# Substitutions in a minibinder against a GCN5-related N-acetyltransferase

The starting design is a helical minibinder of 91 residues, modelled against a GCN5-related N-acetyltransferase from Cyanophyceae.

Target sequence: MINIIKIDGSDDIRPCLAIRHEVFVLGQNVPLALEVDGLDNQSVHFLLYFDHNPIGTARLRFVNQGQDAKIERVAILSNYRSQGLGKQLMQFILDDLRENDTIKSVVLGAQIQVISFYQSLGFTVYGEVFLEAGIEHQMMRLMLKNAEF

Starting binder: DKLREELVKELEASEKRNPPKTLSEQFANLIFYFEMAKAADSAELMKKYIKKMEDVAKKLAEKYPEQKEKIEKGWEELKKELEAYAKEKLQ

Folding the sequences together gives this model.
Amino acid sequence: MINIIKIDGSDDIRPCLAIRHEVFVLGQNVPLALEVDGLDNQSVHFLLYFDHNPIGTARLRFVNQGQDAKIERVAILSNYRSQGLGKQLMQFILDDLRENDTIKSVVLGAQIQVISFYQSLGFTVYGEVFLEAGIEHQMMRLMLKNAEF
Amino acid sequence: DKLREELVKELEASEKRNPPKTLSEQFANLIFYFEMAKAADSAELMKKYIKKMEDVAKKLAEKYPEQKEKIEKGWEELKKELEAYAKEKLQ
Repeated sequence: MINIIKIDGSDDIRPCLAIRHEVFVLGQNVPLALEVDGLDNQSVHFLLYFDHNPIGTARLRFVNQGQDAKIERVAILSNYRSQGLGKQLMQFILDDLRENDTIKSVVLGAQIQVISFYQSLGFTVYGEVFLEAGIEHQMMRLMLKNAEF
Repeated sequence: DKLREELVKELEASEKRNPPKTLSEQFANLIFYFEMAKAADSAELMKKYIKKMEDVAKKLAEKYPEQKEKIEKGWEELKKELEAYAKEKLQ
């Protein structure tokens, strides 16, 4: 059974950090000092449980004077991938953000090989290709609201 | 800092009731203390959290000898970052 919770960065986010360590540091060989950037305590976190096991997470920050939400550190434990859980996590986050009248768009930096996944959620690519941890990325955006005046 | 210390005490008590079981869960403790050290308002409190990080790293290296080099490398990377941060902030 799937359950997703929202956690303030000032609360106990250790389950989120454990999932990120497993996926990024151990699984993708991201240097620990790049994975841990000092922004977690001031961020919002999401934790996905499958049958009471914490198996997925994402981090959310507000940028552009609070008008944009930036989604980062999206991770699903390898044994739980390819079951649509990443899409369910993203949908939960997007639905949560749609309830916030001040948020106009959602942004993220996607590895090139997963751009089509985010496109299926309505994100579009913008900007130039850039490198992060040696991997090519592009920024993507989903408009939630039009700034029509 | 008072709210951070209260959070630390609550989380340490919770850990005694339900100890971390995996390498990644124990690394989450290391990362937690790193965040507390970086948020500390004083060098004394920062040193306290750096000491807790060191203790976690030592236990990890003992428990997971096959991962010892990766654990020690990660610890050294975070320690160097905190030392540089303290130099800039506390100058």

The binder's second helix makes most of the contact. Its S24 hydrogen-bonds to target H21 and E22, its F27, A28 and I31 cover a largely nonpolar surface including target L17, A18, L32 and V36, and its F32 lies against target R14. Helices 1 and 4 add flanking contacts. All structures and binding effects here are computed predictions, not experimental findings.

## 1. S14→E and M36→S

Neither original residue holds a steady target contact. The substituted design is predicted to outperform the start by a wide margin, and both changes are kept. Binder E14 forms a salt bridge with target R14, which may outweigh its closeness to acidic target D12. Binder F32 also gains packing against target D11 and D12, while S36 makes no lasting contact. Neither substitution is tested alone.

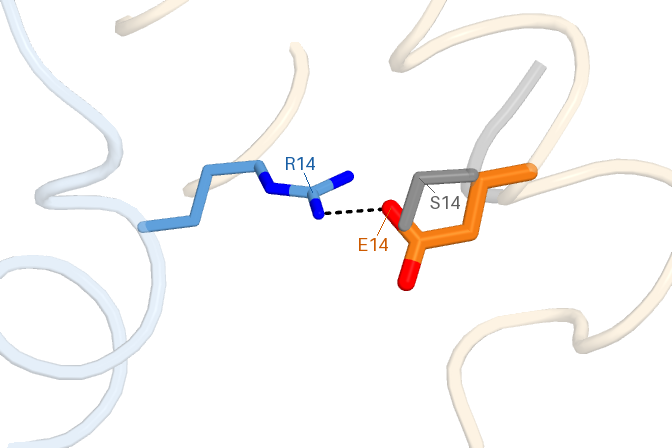
Binder S14→E beside target R14, with the old side chain gray, the new one orange and the target residue blue. Each close-up shows one of several predicted models, with close polar atoms joined by dashes; some don't hold up in repeat predictions, and the text doesn't count them.

## 2. R4→Q, E25→I and E35→S

Binder R4 grazes target S10 and N41, binder E25 grazes target A18, and binder E35 just reaches target G38 and N41. Introducing these substitutions is expected to lower binding sharply. No reliable bound arrangement emerges, and such light contacts do not explain the loss.

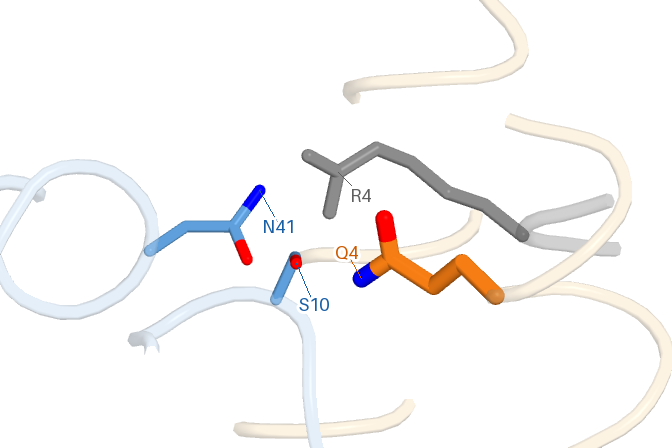
Binder R4→Q, overlaid on the earlier pose, near target S10 and N41.

## 3. N18→S

Binder N18 sits in a loop with no steady target contact. Placed in the best design so far, serine appears favorable to predicted binding and is carried forward. It makes no steady contact either, and binder Q67 loses packing against target L26 and N29, so the contacts leave the gain unexplained.

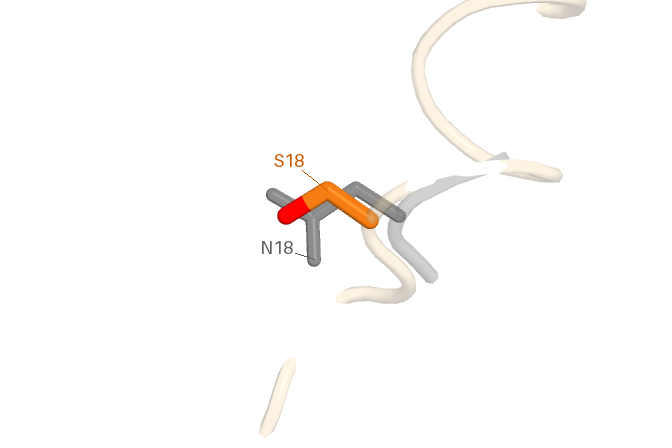
Binder N18→S, with no target residue near enough to draw.

## 4. E15→D, F32→L and E77→K

Binder F32 rests on target D11, D12, I13 and R14, while binder E15 and E77 brush target R14 and A33, respectively. This design is predicted to engage the target far less tightly than the best design so far, and it cannot be placed with confidence. Losing the broad aromatic face is one possible cause.

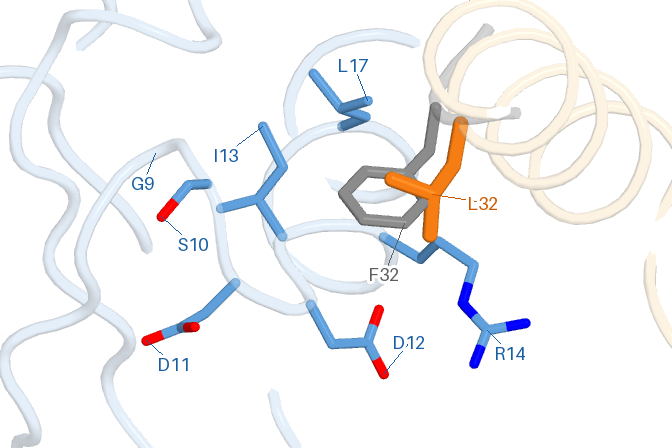
Binder F32→L beside target G9 through R14 and L17.

## 5. I31→V and Y85→W

Binder I31 sits against target L17 and V36, whereas Y85, in helix 4, has no steady target contact. Following these substitutions, modelled binding is much weaker. Valine keeps both partners despite being one carbon smaller, but binder F32 loses target D11. The contacts do not show which substitution is responsible.

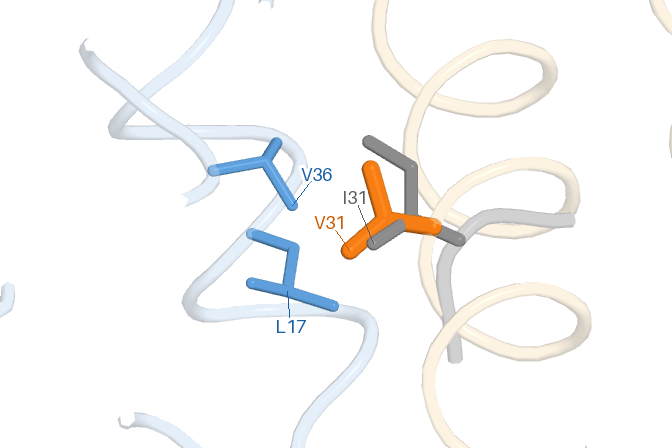
Binder I31→V with target L17 and V36.

## 6. E25→M, F32→Y and K70→R

Binder E25 skims target A18, binder F32 covers target D11 through R14, and binder K70 packs against and hydrogen-bonds to target N29. The variant shows greatly reduced predicted binding. These contacts all persist, and R70 adds a hydrogen bond to the target V25 backbone. Accommodating the tyrosine hydroxyl might be costly, but the contacts give no clear cause.

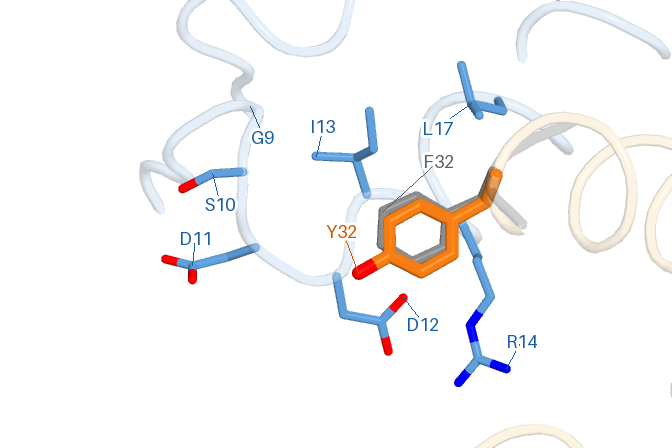
Binder F32→Y beside target G9 through R14 and L17.

## 7. Y85→W

Binder Y85, which lacks a steady target partner, now changes alone. The design is predicted to fall far short of the best design so far. W85 also stays off the target, yet packing shifts along helix 2: binder S24 and A28 gain contacts, while binder F32 loses target D11 and I13. The larger ring may act indirectly through the fold. It could also account for design 5, leaving the effect of I31→V unknown.

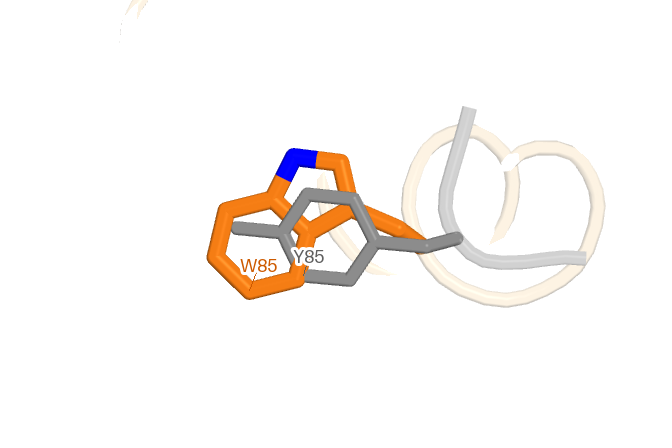
Binder Y85→W, with no target residue near enough to draw.

## 8. Q67→K

Binder Q67, in a loop, lightly contacts target V25, L26 and N29. Introducing lysine is expected to leave binding about the same, and the design is not adopted. K67 hydrogen-bonds to target N29 and the target L26 backbone, bonds that may do little more than replace those with water.

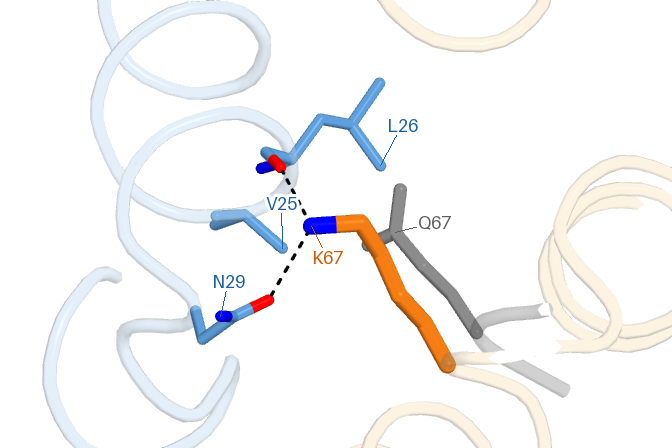
Binder Q67→K with target V25, L26 and N29.

## 9. L7→H, Y64→L and Q67→L

Binder L7 just reaches target S10, binder Y64 leans on target L26, and binder Q67 brushes target V25, L26 and N29. Together the substitutions appear highly unfavorable to computed binding, and the position of the binder becomes uncertain. Removing the ring from target L26 may contribute, though the effects cannot be separated.

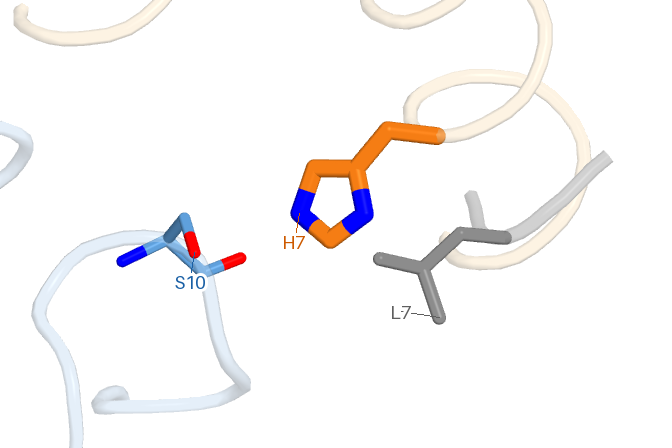
Binder L7→H near target S10.

## 10. L11→I, N29→D and S36→Y

Binder L11 and N29 both lie against target R14, and binder S36 grazes target N41. The new binder is predicted to hold the target far less tightly. Binder D29 still meets the arginine, but I11 hardly reaches it, E14 loses its salt bridge, Y33 loses its packing, and K21 brings a positive charge close. Y36 finds no steady partner. Disruption around target R14 is a likely cause.

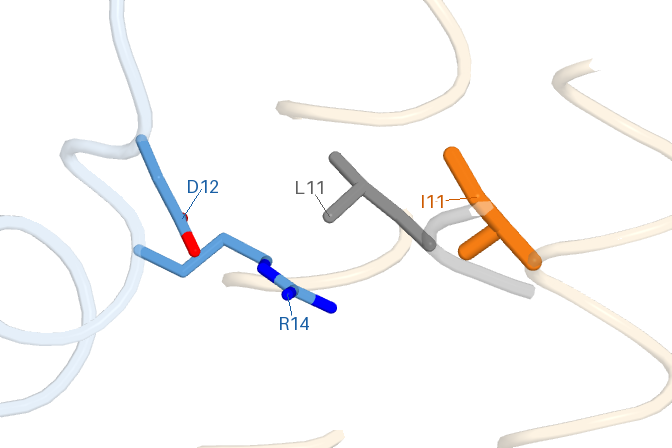
Binder L11→I with target D12 and R14.

## 11. I31→D

Binder I31 contacts the nonpolar side chains of target L17 and V36. With aspartate here, predicted binding is much weaker. D31 keeps both neighbors and hydrogen-bonds to target H21, but it lies near target D40, and binder S24 loses its own bond to that histidine. A carboxylate probably pays both for leaving water and for approaching another acid.

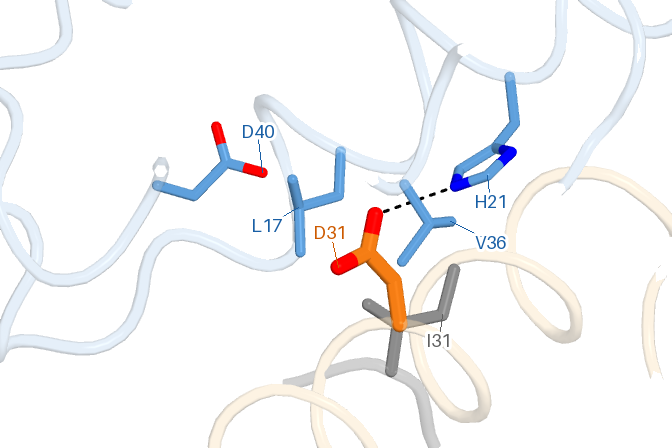
Binder I31→D with target L17, H21, V36 and D40.

## 12. F32→L and L78→T

Binder F32 spans target D11 through R14, and binder L78 nestles against target L32, A33 and V36. The variant shows severely reduced binding in the model, with no dependable placement. Shrinking hydrophobic side chains at two separate patches plausibly weakens both.

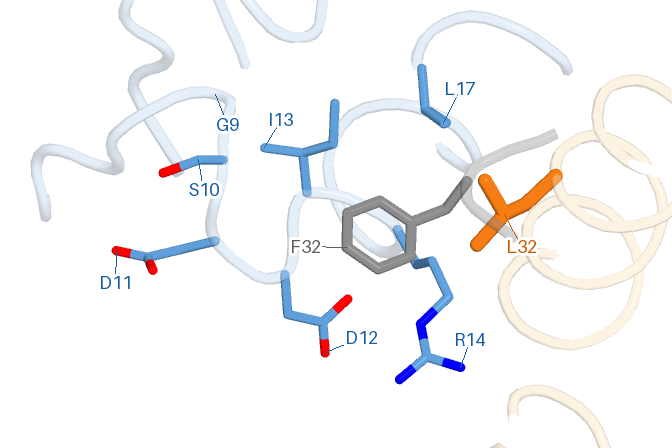
Binder F32→L beside target G9 through R14 and L17.

## 13. Q67→K, I71→L and E81→K

Binder Q67 skims target V25, L26 and N29. In helix 4, I71 has no steady target contact and E81 grazes target A33. This set is predicted to outperform the best design so far and is carried forward.

K67 repeats the hydrogen bonds of design 8, L71 packs against target L26, K81 hydrogen-bonds to the target A33 backbone, and binder W75 gains target L32. Since Q67→K alone changes little, the gain probably needs at least one of the others. Leucine's different branching may improve the nonpolar fit, and lysine can donate a hydrogen bond to a backbone carbonyl where glutamate cannot.

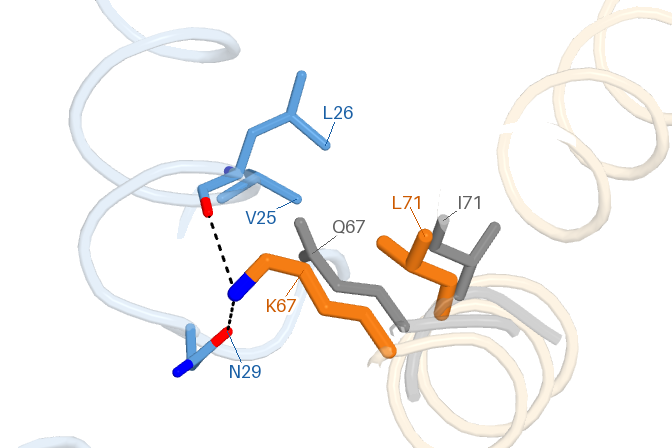
Binder Q67→K and I71→L with target V25, L26 and N29.

## 14. L7→F and F27→H

Binder L7 now rests on target D11, and binder F27 on target L32. The pair of substitutions appears strongly unfavorable to predicted binding. Both contacts remain, with F7 adding target D12 and H27 adding target H21. However, binder E15 replaces E14 in the salt bridge to target R14, and binder F32 loses target D11. Extra bulk may shift helix 1, or polar histidine may suit the target leucine poorly.

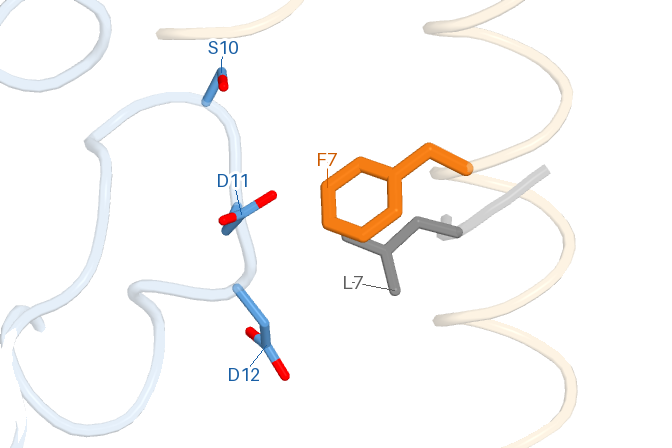
Binder L7→F with target S10, D11 and D12.

## 15. A28→K

The methyl group of binder A28 fits against target L17 and A18. The binder bearing lysine is expected to engage far less tightly, and no convincing complex emerges. A long, charged side chain probably has no room where the two helices meet so closely.

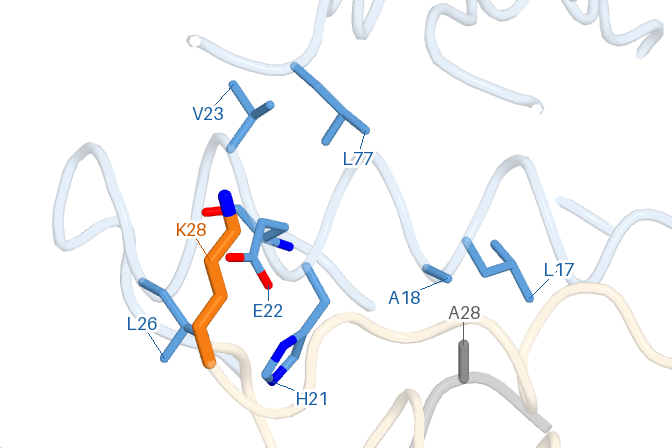
Binder A28→K, overlaid on the earlier pose, among target residues including L17, A18, H21 and E22.

## 16. F32→I, K67→A and G74→A

Binder F32 covers target D11 through R14, binder K67 hydrogen-bonds to target L26 and N29, and binder G74 brushes target L32 and A33. After these substitutions, computed binding is much weaker and the pose is unresolved. The missing ring, the lost hydrogen-bond donor and the added methyl group could each contribute.

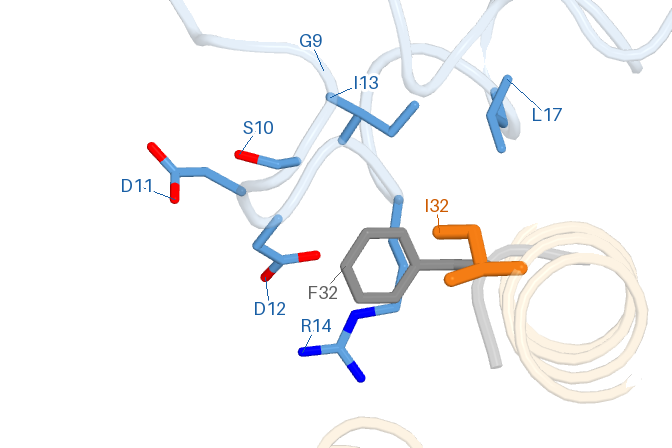
Binder F32→I beside target G9 through R14 and L17.

## 17. F32→L and Y33→R

Binder F32 lies across target D11 through R14, while binder Y33 packs against and hydrogen-bonds to that arginine. The variant shows a large drop in predicted binding. The new leucine reaches only target R14, R33 has no steady contact, and binder L11 loses target D12 and R14. Leucine seems to cover too little of the patch, and the new arginine may be repelled by the target's.

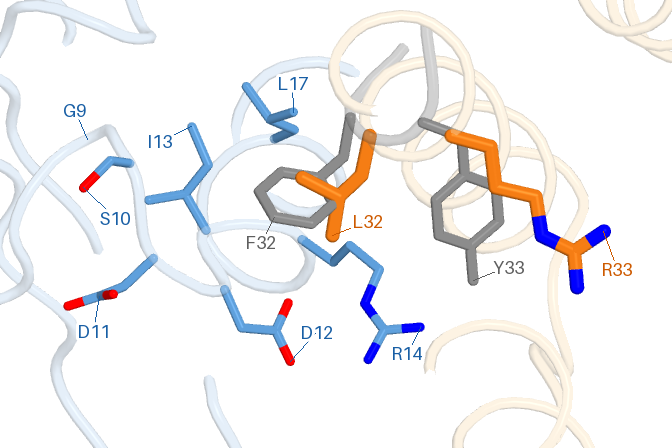
Binder F32→L and Y33→R beside target G9 through R14 and L17.

## 18. L7→M

Binder L7 lies against target D11. With methionine, the design is predicted to roughly match the best design so far, and leucine is retained. M7 preserves the contact, and binder E25 gains packing against target A18. A flexible nonpolar chain of similar size apparently serves equally well.

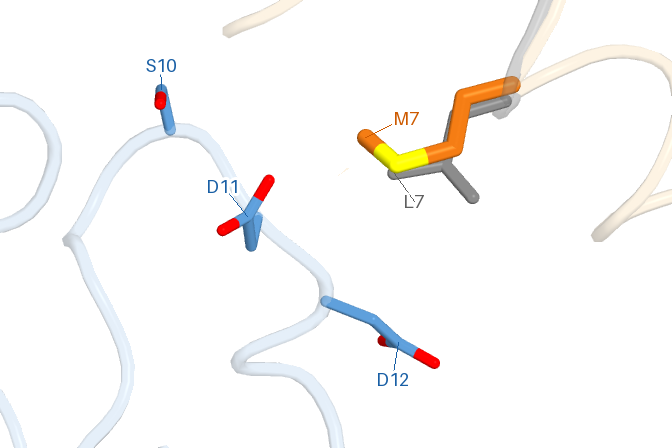
Binder L7→M with target S10, D11 and D12.

## 19. I31→A and F32→W

Binder I31 meets target L17 and V36, and binder F32 meets target D11 through R14. Introducing this pair is expected to lower binding. A31 loses both partners, while W32 hydrogen-bonds to the target D11 backbone and packs against target I13, R14 and L17. Binder L11 and L71 lose target D12 and L26, respectively. The larger ring may fail to make up for the missing isoleucine, or may itself disturb the fit.

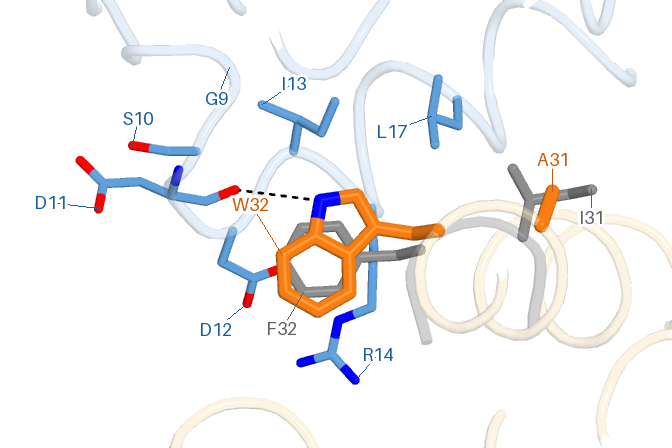
Binder I31→A and F32→W beside target G9 through R14 and L17.

## The best design and what the predictions favor

Design 13 is the best overall, carrying S14→E, N18→S, M36→S, Q67→K, I71→L and E81→K. It is predicted to bind far better than the start, with a confidently modelled interface.

Final binder: DKLREELVKELEAEEKRSPPKTLSEQFANLIFYFESAKAADSAELMKKYIKKMEDVAKKLAEKYPEKKEKLEKGWEELKKKLEAYAKEKLQ

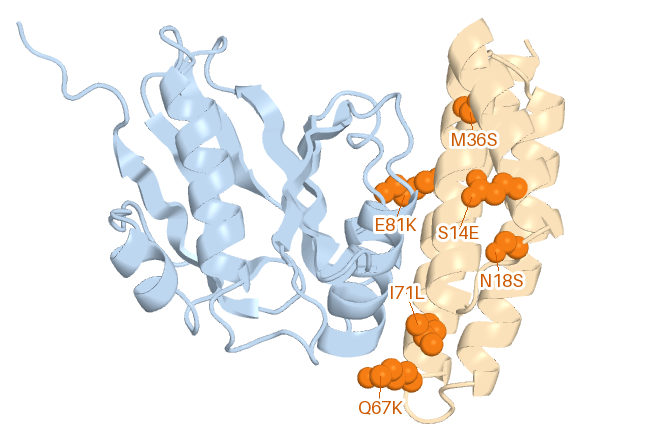
The final complex, with the target pale blue, the binder pale orange and side chains that differ from the start as orange spheres.

The predictions favor a closely fitting helix 2, with a small residue at binder position 28 and a nonpolar one at 31 against target L17, A18 and V36. Beside them, binder S24 hydrogen-bonds to target H21 and E22, and binder F27 covers target L32. Phenylalanine appears preferred at binder position 32: every design replacing it fares worse, although none replaces it alone.

Around target R14, the favored arrangement is an acid at binder position 14 with packing from binder L11, N29, F32 and Y33. On the other flank, binder Y64, L71, W75 and L78 offer hydrophobic surface to target L26 and L32, while lysines at binder positions 67 and 81 bond to the target backbone.

The predictions argue against a long, charged residue at binder position 28, an acid at 31, and changes that loosen the contacts around target R14. They also disfavor tryptophan at binder position 85, even though it makes no steady contact with the target.